The target is small ribosomal subunit protein bS20: MAKLKTGRHTGSLKQARKSKRQQKFNRNVKFNIRVAIKTLRKAVTDKNTEAIKKALSEAVSKIDKAAKHNIFHPNASNRKKSQMMRLASGASK

The starting nanobody, numbered sequentially along its chain: QVQLQESGGGLVQPGGSLTLSCAASGYDPRVDMMGWFRQAPGKENEGVAAIDTRDGDTTYADSVKGRFTISRDNAKDTVYLRMNSLKPEDTAIYYCASFLDDDNLNPEYDYWGQGTQVTVSS

Predicted complex (target, then binder):
Amino acid sequence: MAKLKTGRHTGSLKQARKSKRQQKFNRNVKFNIRVAIKTLRKAVTDKNTEAIKKALSEAVSKIDKAAKHNIFHPNASNRKKSQMMRLASGASK
Amino acid sequence: QVQLQESGGGLVQPGGSLTLSCAASGYDPRVDMMGWFRQAPGKENEGVAAIDTRDGDTTYADSVKGRFTISRDNAKDTVYLRMNSLKPEDTAIYYCASFLDDDNLNPEYDYWGQGTQVTVSS
């Protein structure tokens, strides 16, 4: 009995397609978060207050989406949001 | 430490084609994804295309699917974005990025370039 291959054996093609779609979804969500974080860092470097506010809001929103979809542990999401908020407020004078 | 340098941007007419290149100098074996994102005037950054560095699997934004192709030359650590059937909406600064396999999304290891301008206009 190939229990290590159970998901592969019982409907393995269907499970493989579902797993691939979930992997692509997760990969896209993580990619968009990393893009949003880069946007915030660039806005902070440029000292552009309006861009900082917008980028922070977008980063928080995308991080929350990842937590909602169980892509990130809630604790990791909360830490990352706090980090983004500190980065944004440290740039304010 | 990885440094990324984009090239290949420019002015092109609607319906035209352009290929962007992203050369990596330095090396980090933990990089699991390379991709392109863009920023159009007045718009948020948008992820465009990404390629998994281990299995070569690709992901595209719906807005570019079927028109853009991401590819990678593993020997040169170079990523390409082949853009066909360009539209005015594709006008943006295009940035190359690489990412580590780190579920914590540690920004210390996110690498990105300076950007290259693509303008699609008659």

All structures and binding outcomes here are computed predictions, not experimental measurements.

## Candidate 1

In the binder's CDR3, Pro107 rests against target Arg41. What does p.Pro107Gly do?

Computed binding goes down. Glycine only grazes target Arg34 and Arg41, and binder Leu100 loses its backbone hydrogen bond to Arg34. Proline's rigidity probably helps position the loop.

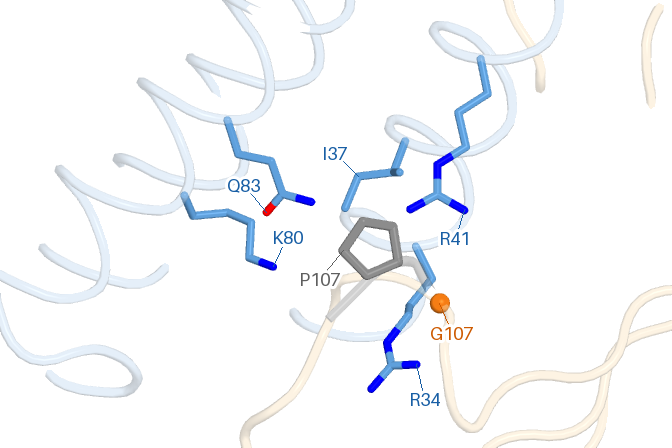
The change p.Pro107Gly near target Arg34 and Arg41, with the old side chain gray, the new one orange and target residues blue. The close-ups each come from a single predicted structure, whose polar contacts are dashed; the text counts only contacts that most of the models share.

## Candidate 2

Binder Ala50, in CDR2, touches target Phe31. How does p.Ala50Tyr fare?

It is predicted to be neutral and is not kept. Tyrosine contacts target Arg27 and Phe31 and hydrogen-bonds to Asn28, but the pose shifts and binder Asp32 and Met33 lose contacts. Gains and losses may cancel.

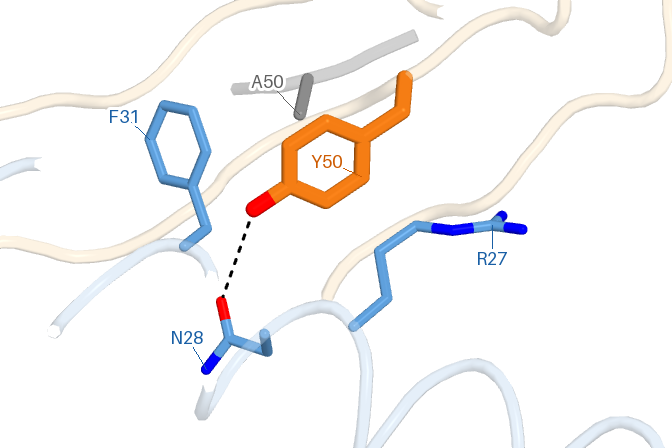
The change p.Ala50Tyr beside target Arg27, Asn28 and Phe31.

## Candidate 3

Binder Asp52, also in CDR2, forms a salt bridge with target Arg27. What follows from p.Asp52Thr?

The change is predicted to be harmless, though it is not adopted. Threonine hardly reaches Arg27. The bridge may be dispensable because binder Asp57 also pairs with that arginine.

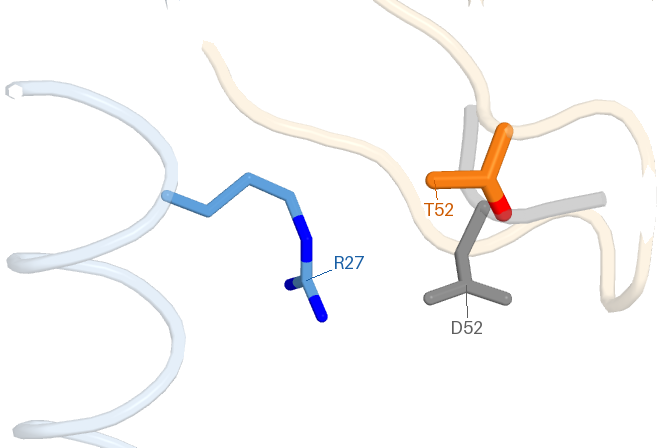
The change p.Asp52Thr beside target Arg27.

## Candidate 4

In CDR3, Phe99 lies against target Phe31 and Arg34, while Leu105 brushes target Lys80. What happens with p.Phe99Ala and p.Leu105Phe together?

This candidate comes out behind in the prediction. No reliable pose emerges, so contacts cannot explain the result. Losing the ring at position 99 is a plausible cause, but the pair does not isolate it.

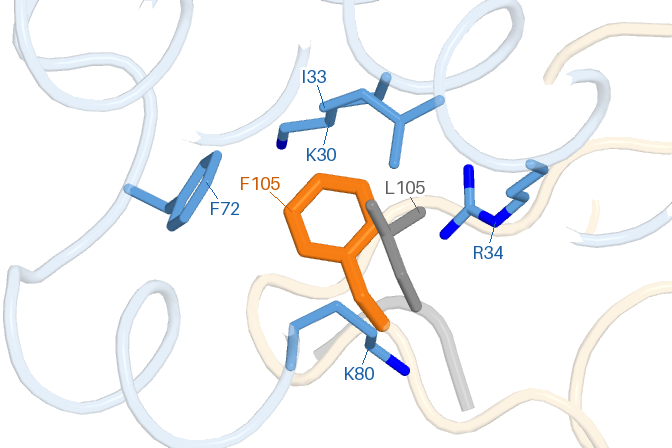
The change p.Leu105Phe among target Lys30, Ile33, Arg34, Phe72 and Lys80.

## Candidate 5

Binder Phe99 meets target Phe31 and Arg34, and binder Pro107 meets target Arg41. What about combining p.Phe99Ala with p.Pro107Gly?

Computed binding goes down sharply, and the binder's placement is uncertain. Removing an aromatic contact while loosening CDR3 may compound the cost.

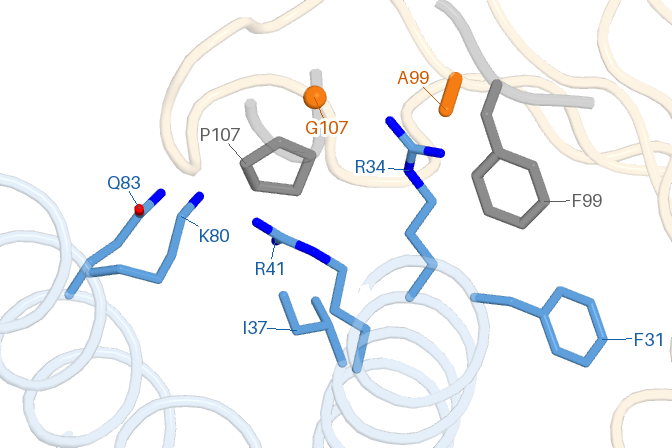
The changes p.Phe99Ala and p.Pro107Gly with target Phe31, Arg34 and Arg41.

## Candidate 6

Gly35, in CDR1, scarcely reaches target Phe31. What does adding a side chain through p.Gly35Met do?

The prediction is about level, so glycine stays. Methionine settles against target Phe31 and Arg34, while binder Met33 and Phe99 lose contact with Phe31. It seems to replace existing packing more than add to it.

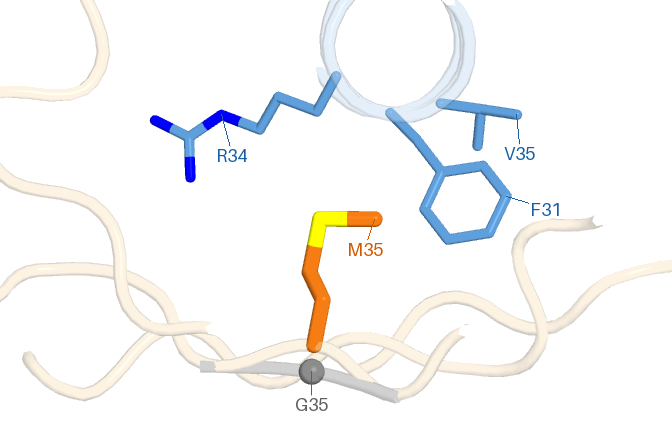
The change p.Gly35Met near target Phe31, Arg34 and Val35, with the old binder overlaid on the new pose.

## Candidate 7

The ring of binder Phe99 contacts target Phe31 and Arg34. How does p.Phe99Leu compare?

It is predicted to be deleterious, and there is no dependable pose to inspect. Since leucine is also hydrophobic, the position may need the size or flat face of an aromatic ring.

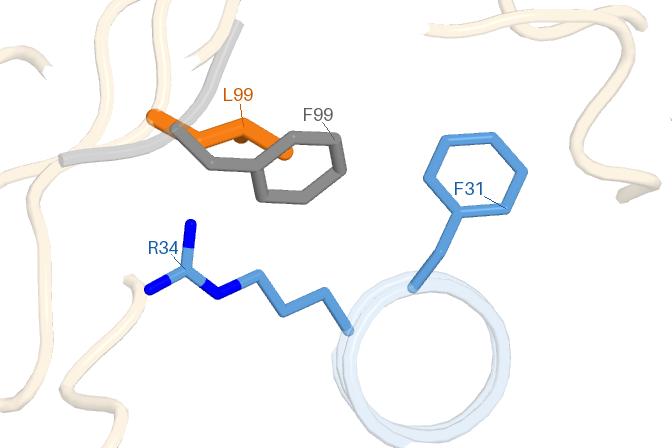
The change p.Phe99Leu beside target Phe31 and Arg34.

## Candidate 8

Leu100, in CDR3, makes a backbone hydrogen bond to target Arg34. What is the effect of p.Leu100Phe?

Computed binding holds steady, and the change is left behind. The backbone bond persists, suggesting that this side chain matters little. Binder Asp101 gains salt bridges to target Arg27 and Lys30, perhaps offset by contacts lost at binder Asp32 and Met33.

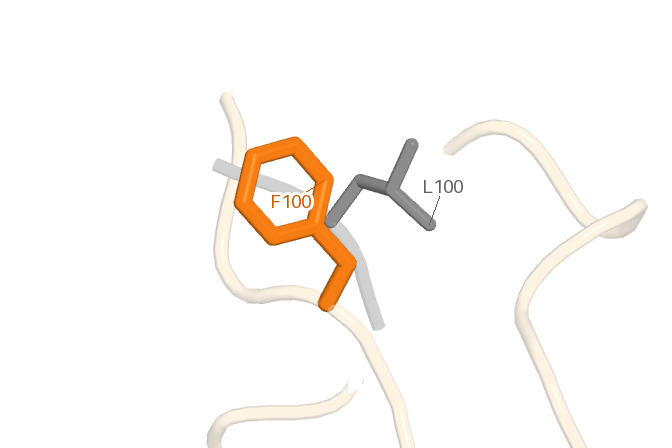
The change p.Leu100Phe, with no target residue close enough to draw.

## Candidate 9

Binder Leu100 has its backbone bond to target Arg34, and binder Leu105 only skims target Lys80. What do p.Leu100Lys and p.Leu105Phe do together?

The pair is predicted to be beneficial, giving a new best design so far. Lys100 keeps the backbone bond, while Phe105 nestles among target Lys30, Ile33, Arg34, Ile37, Phe72 and Lys80. Binder Asp101 bridges to target Arg27 and Lys30, and binder Asp103 reaches target Phe72.

A ring suits this patch of hydrophobic residues and long lysine and arginine stems. Phe105 may therefore contribute, although neither change is tested alone.

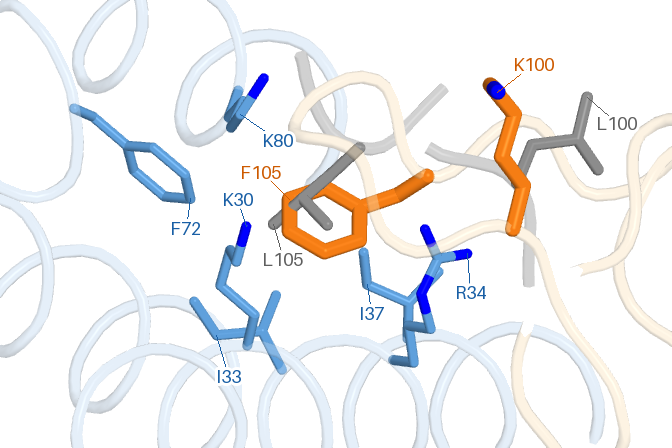
The changes p.Leu100Lys and p.Leu105Phe with target Ile33, Arg34, Ile37 and Phe72.

## Candidate 10

With both changes carried forward, binder Phe99 still touches target Phe31 and Arg34. How does p.Phe99Tyr fare?

It comes out ahead in the prediction and is kept. Tyrosine retains both contacts, and binder Asp101 adds packing against target Arg27. This fits a preference for an aromatic ring, though the contacts reveal no direct role for the hydroxyl.

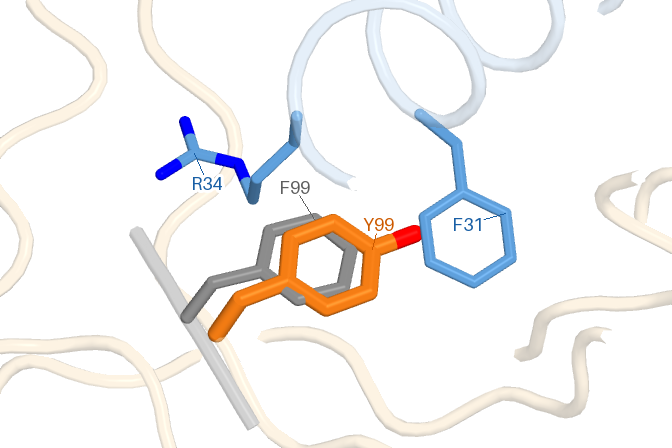
The change p.Phe99Tyr beside target Phe31 and Arg34.

## Candidate 11

Ala97, at the base of CDR3, sits against target Phe31. What happens with p.Ala97Trp?

The change is predicted to be very harmful. Tryptophan reaches target Phe31, Arg34 and Val35, but binder Phe37 loses contact with Phe31, and binder Gly47 loses its backbone bond to target Asn32. The bulky ring probably disturbs the surrounding fit.

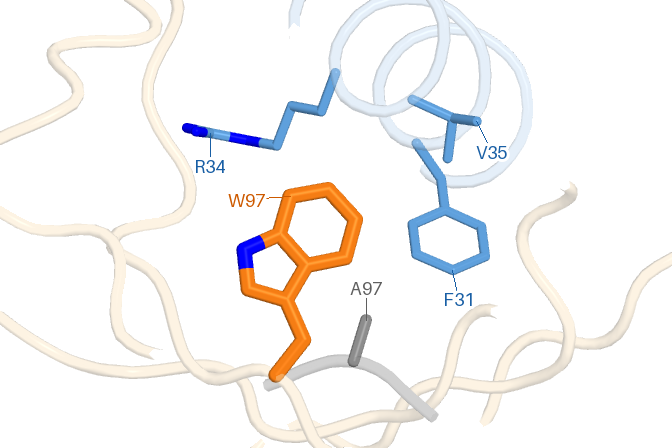
The change p.Ala97Trp beside target Phe31, Arg34 and Val35.

## Candidate 12

Binder Tyr99 contacts target Phe31 and Arg34. Further along CDR3, Asp103 has a salt bridge to target Lys30, packing with Phe72 and a backbone bond to Lys80. What comes of p.Tyr99Glu with p.Asp103Asn?

Computed binding goes down steeply, leaving no trustworthy pose. Glutamate might seem a match for arginine, but it probably cannot replace the ring's packing. This candidate alone cannot separate the two changes.

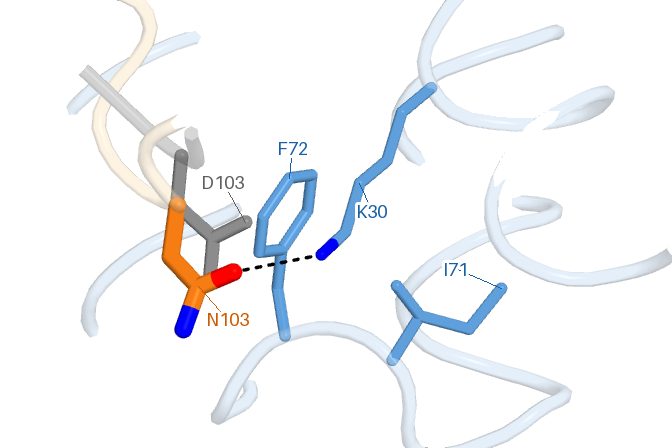
The change p.Asp103Asn near target Lys30, Ile71 and Phe72.

## Candidate 13

Binder Gly35 still makes only glancing contact with target Phe31. What does p.Gly35Tyr do?

It comes out far behind in the prediction. Tyrosine meets Phe31, but binder Gly47 loses its bond to target Asn32, and binder Asp101 its packing with target Arg27. A rigid ring may crowd a space that flexible methionine could fit, although methionine was tried in the starting design.

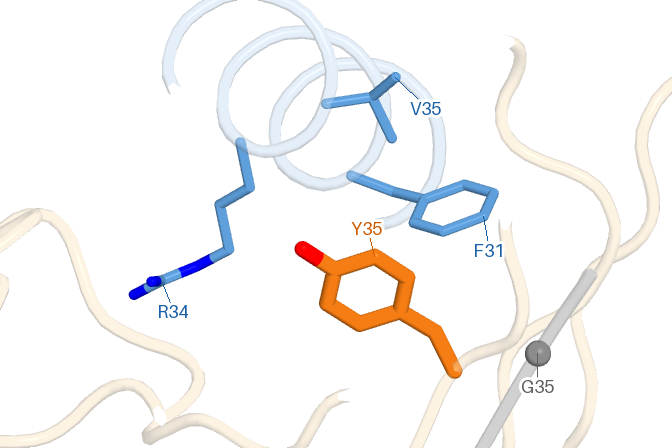
The change p.Gly35Tyr near target Phe31, Arg34 and Val35.

## Candidate 14

In CDR3, Asp101 pairs with target Arg27 and Lys30, and Phe105 covers the patch around target Ile33. What follows from p.Asp101Gly and p.Phe105Met?

Together they are predicted to be strongly deleterious. Glycine forms neither salt bridge. Methionine still touches target Ile33, Phe72 and Lys80, but not Lys30, Arg34 or Ile37. Lost charge pairing, reduced packing and a looser loop could all contribute.

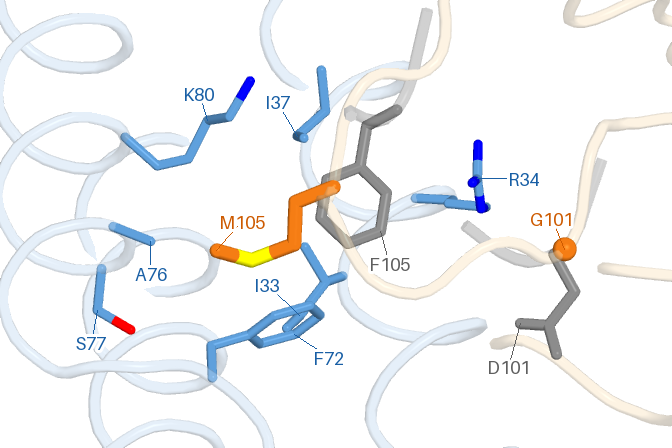
The changes p.Asp101Gly and p.Phe105Met with target Ile33, Arg34, Phe72 and Lys80.

## Candidate 15

Binder Asp103 engages target Lys30, Phe72 and Lys80. How does p.Asp103Asn fare alone?

It is predicted to be neutral, and aspartate stays. Asparagine hydrogen-bonds to Lys30 and still touches Phe72, so the charge appears optional. This points to p.Tyr99Glu as the main cause of the drop in candidate 12.

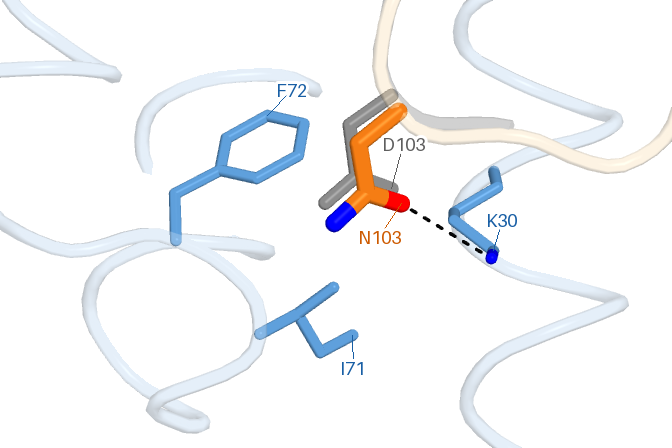
The change p.Asp103Asn beside target Lys30, Ile71 and Phe72.

## Candidate 16

Asp32, in CDR1, originally paired with target Arg34 but has no stable target contact in the best design so far. What does p.Asp32Asn do?

Computed binding goes up, and the change is kept. Asparagine makes no stable contact either, so the effect is presumably indirect. Binder Thr59 and Tyr60 gain hydrogen bonds to target Asn28, and the backbone bond of binder Asp102 moves from target Arg34 to Lys30, while some framework packing is lost.

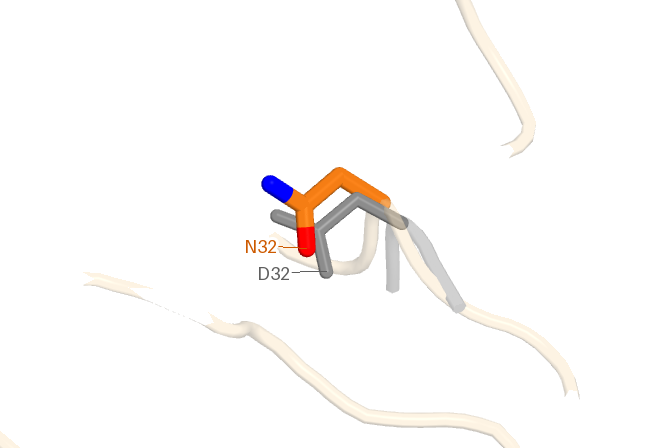
The change p.Asp32Asn, with no target residue near enough to show.

## What the predictions favor

Candidate 16 is the overall best, far ahead of the start in predicted binding. It carries p.Asp32Asn, p.Phe99Tyr, p.Leu100Lys and p.Leu105Phe.

Its sequence: QVQLQESGGGLVQPGGSLTLSCAASGYDPRVNMMGWFRQAPGKENEGVAAIDTRDGDTTYADSVKGRFTISRDNAKDTVYLRMNSLKPEDTAIYYCASYKDDDNFNPEYDYWGQGTQVTVSS

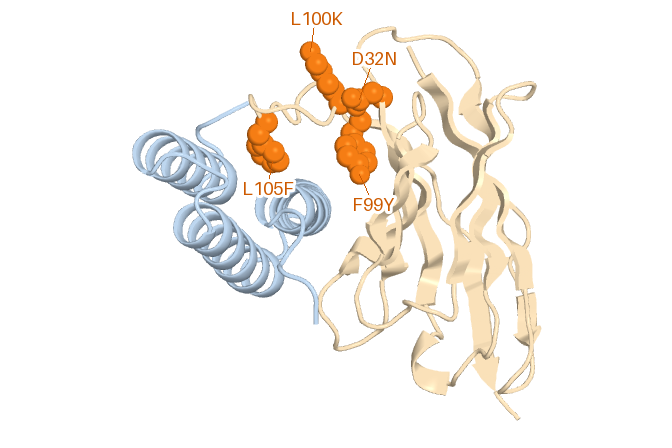
The whole final complex, with the target pale blue, the binder pale orange and side chains that differ from the start as orange spheres.

The predictions favor a binder that lays aromatic rings on the target's helical surface. Binder position 99 prefers a ring, tyrosine over phenylalanine, against target Phe31 and Arg34. Phenylalanine at binder position 105 suits the patch around target Ile33, Ile37 and Phe72, while framework Phe37 and Trp112 cover target Val35 and Lys38.

Around this core, the modelled binder meets positive charges with acidic side chains: Asp57 pairs with target Lys20, Lys24 and Arg27, Asp101 with target Arg27 and Lys30, and Asp110 with target Arg34. Not every acid is needed, since binder positions 52 and 103 tolerate neutral polar residues and position 32 favors asparagine.

The predictions argue against removing the binder's ring at 99, replacing its Pro107 with glycine, or putting bulky aromatics at 35 or 97, where new contacts come at the expense of neighboring ones.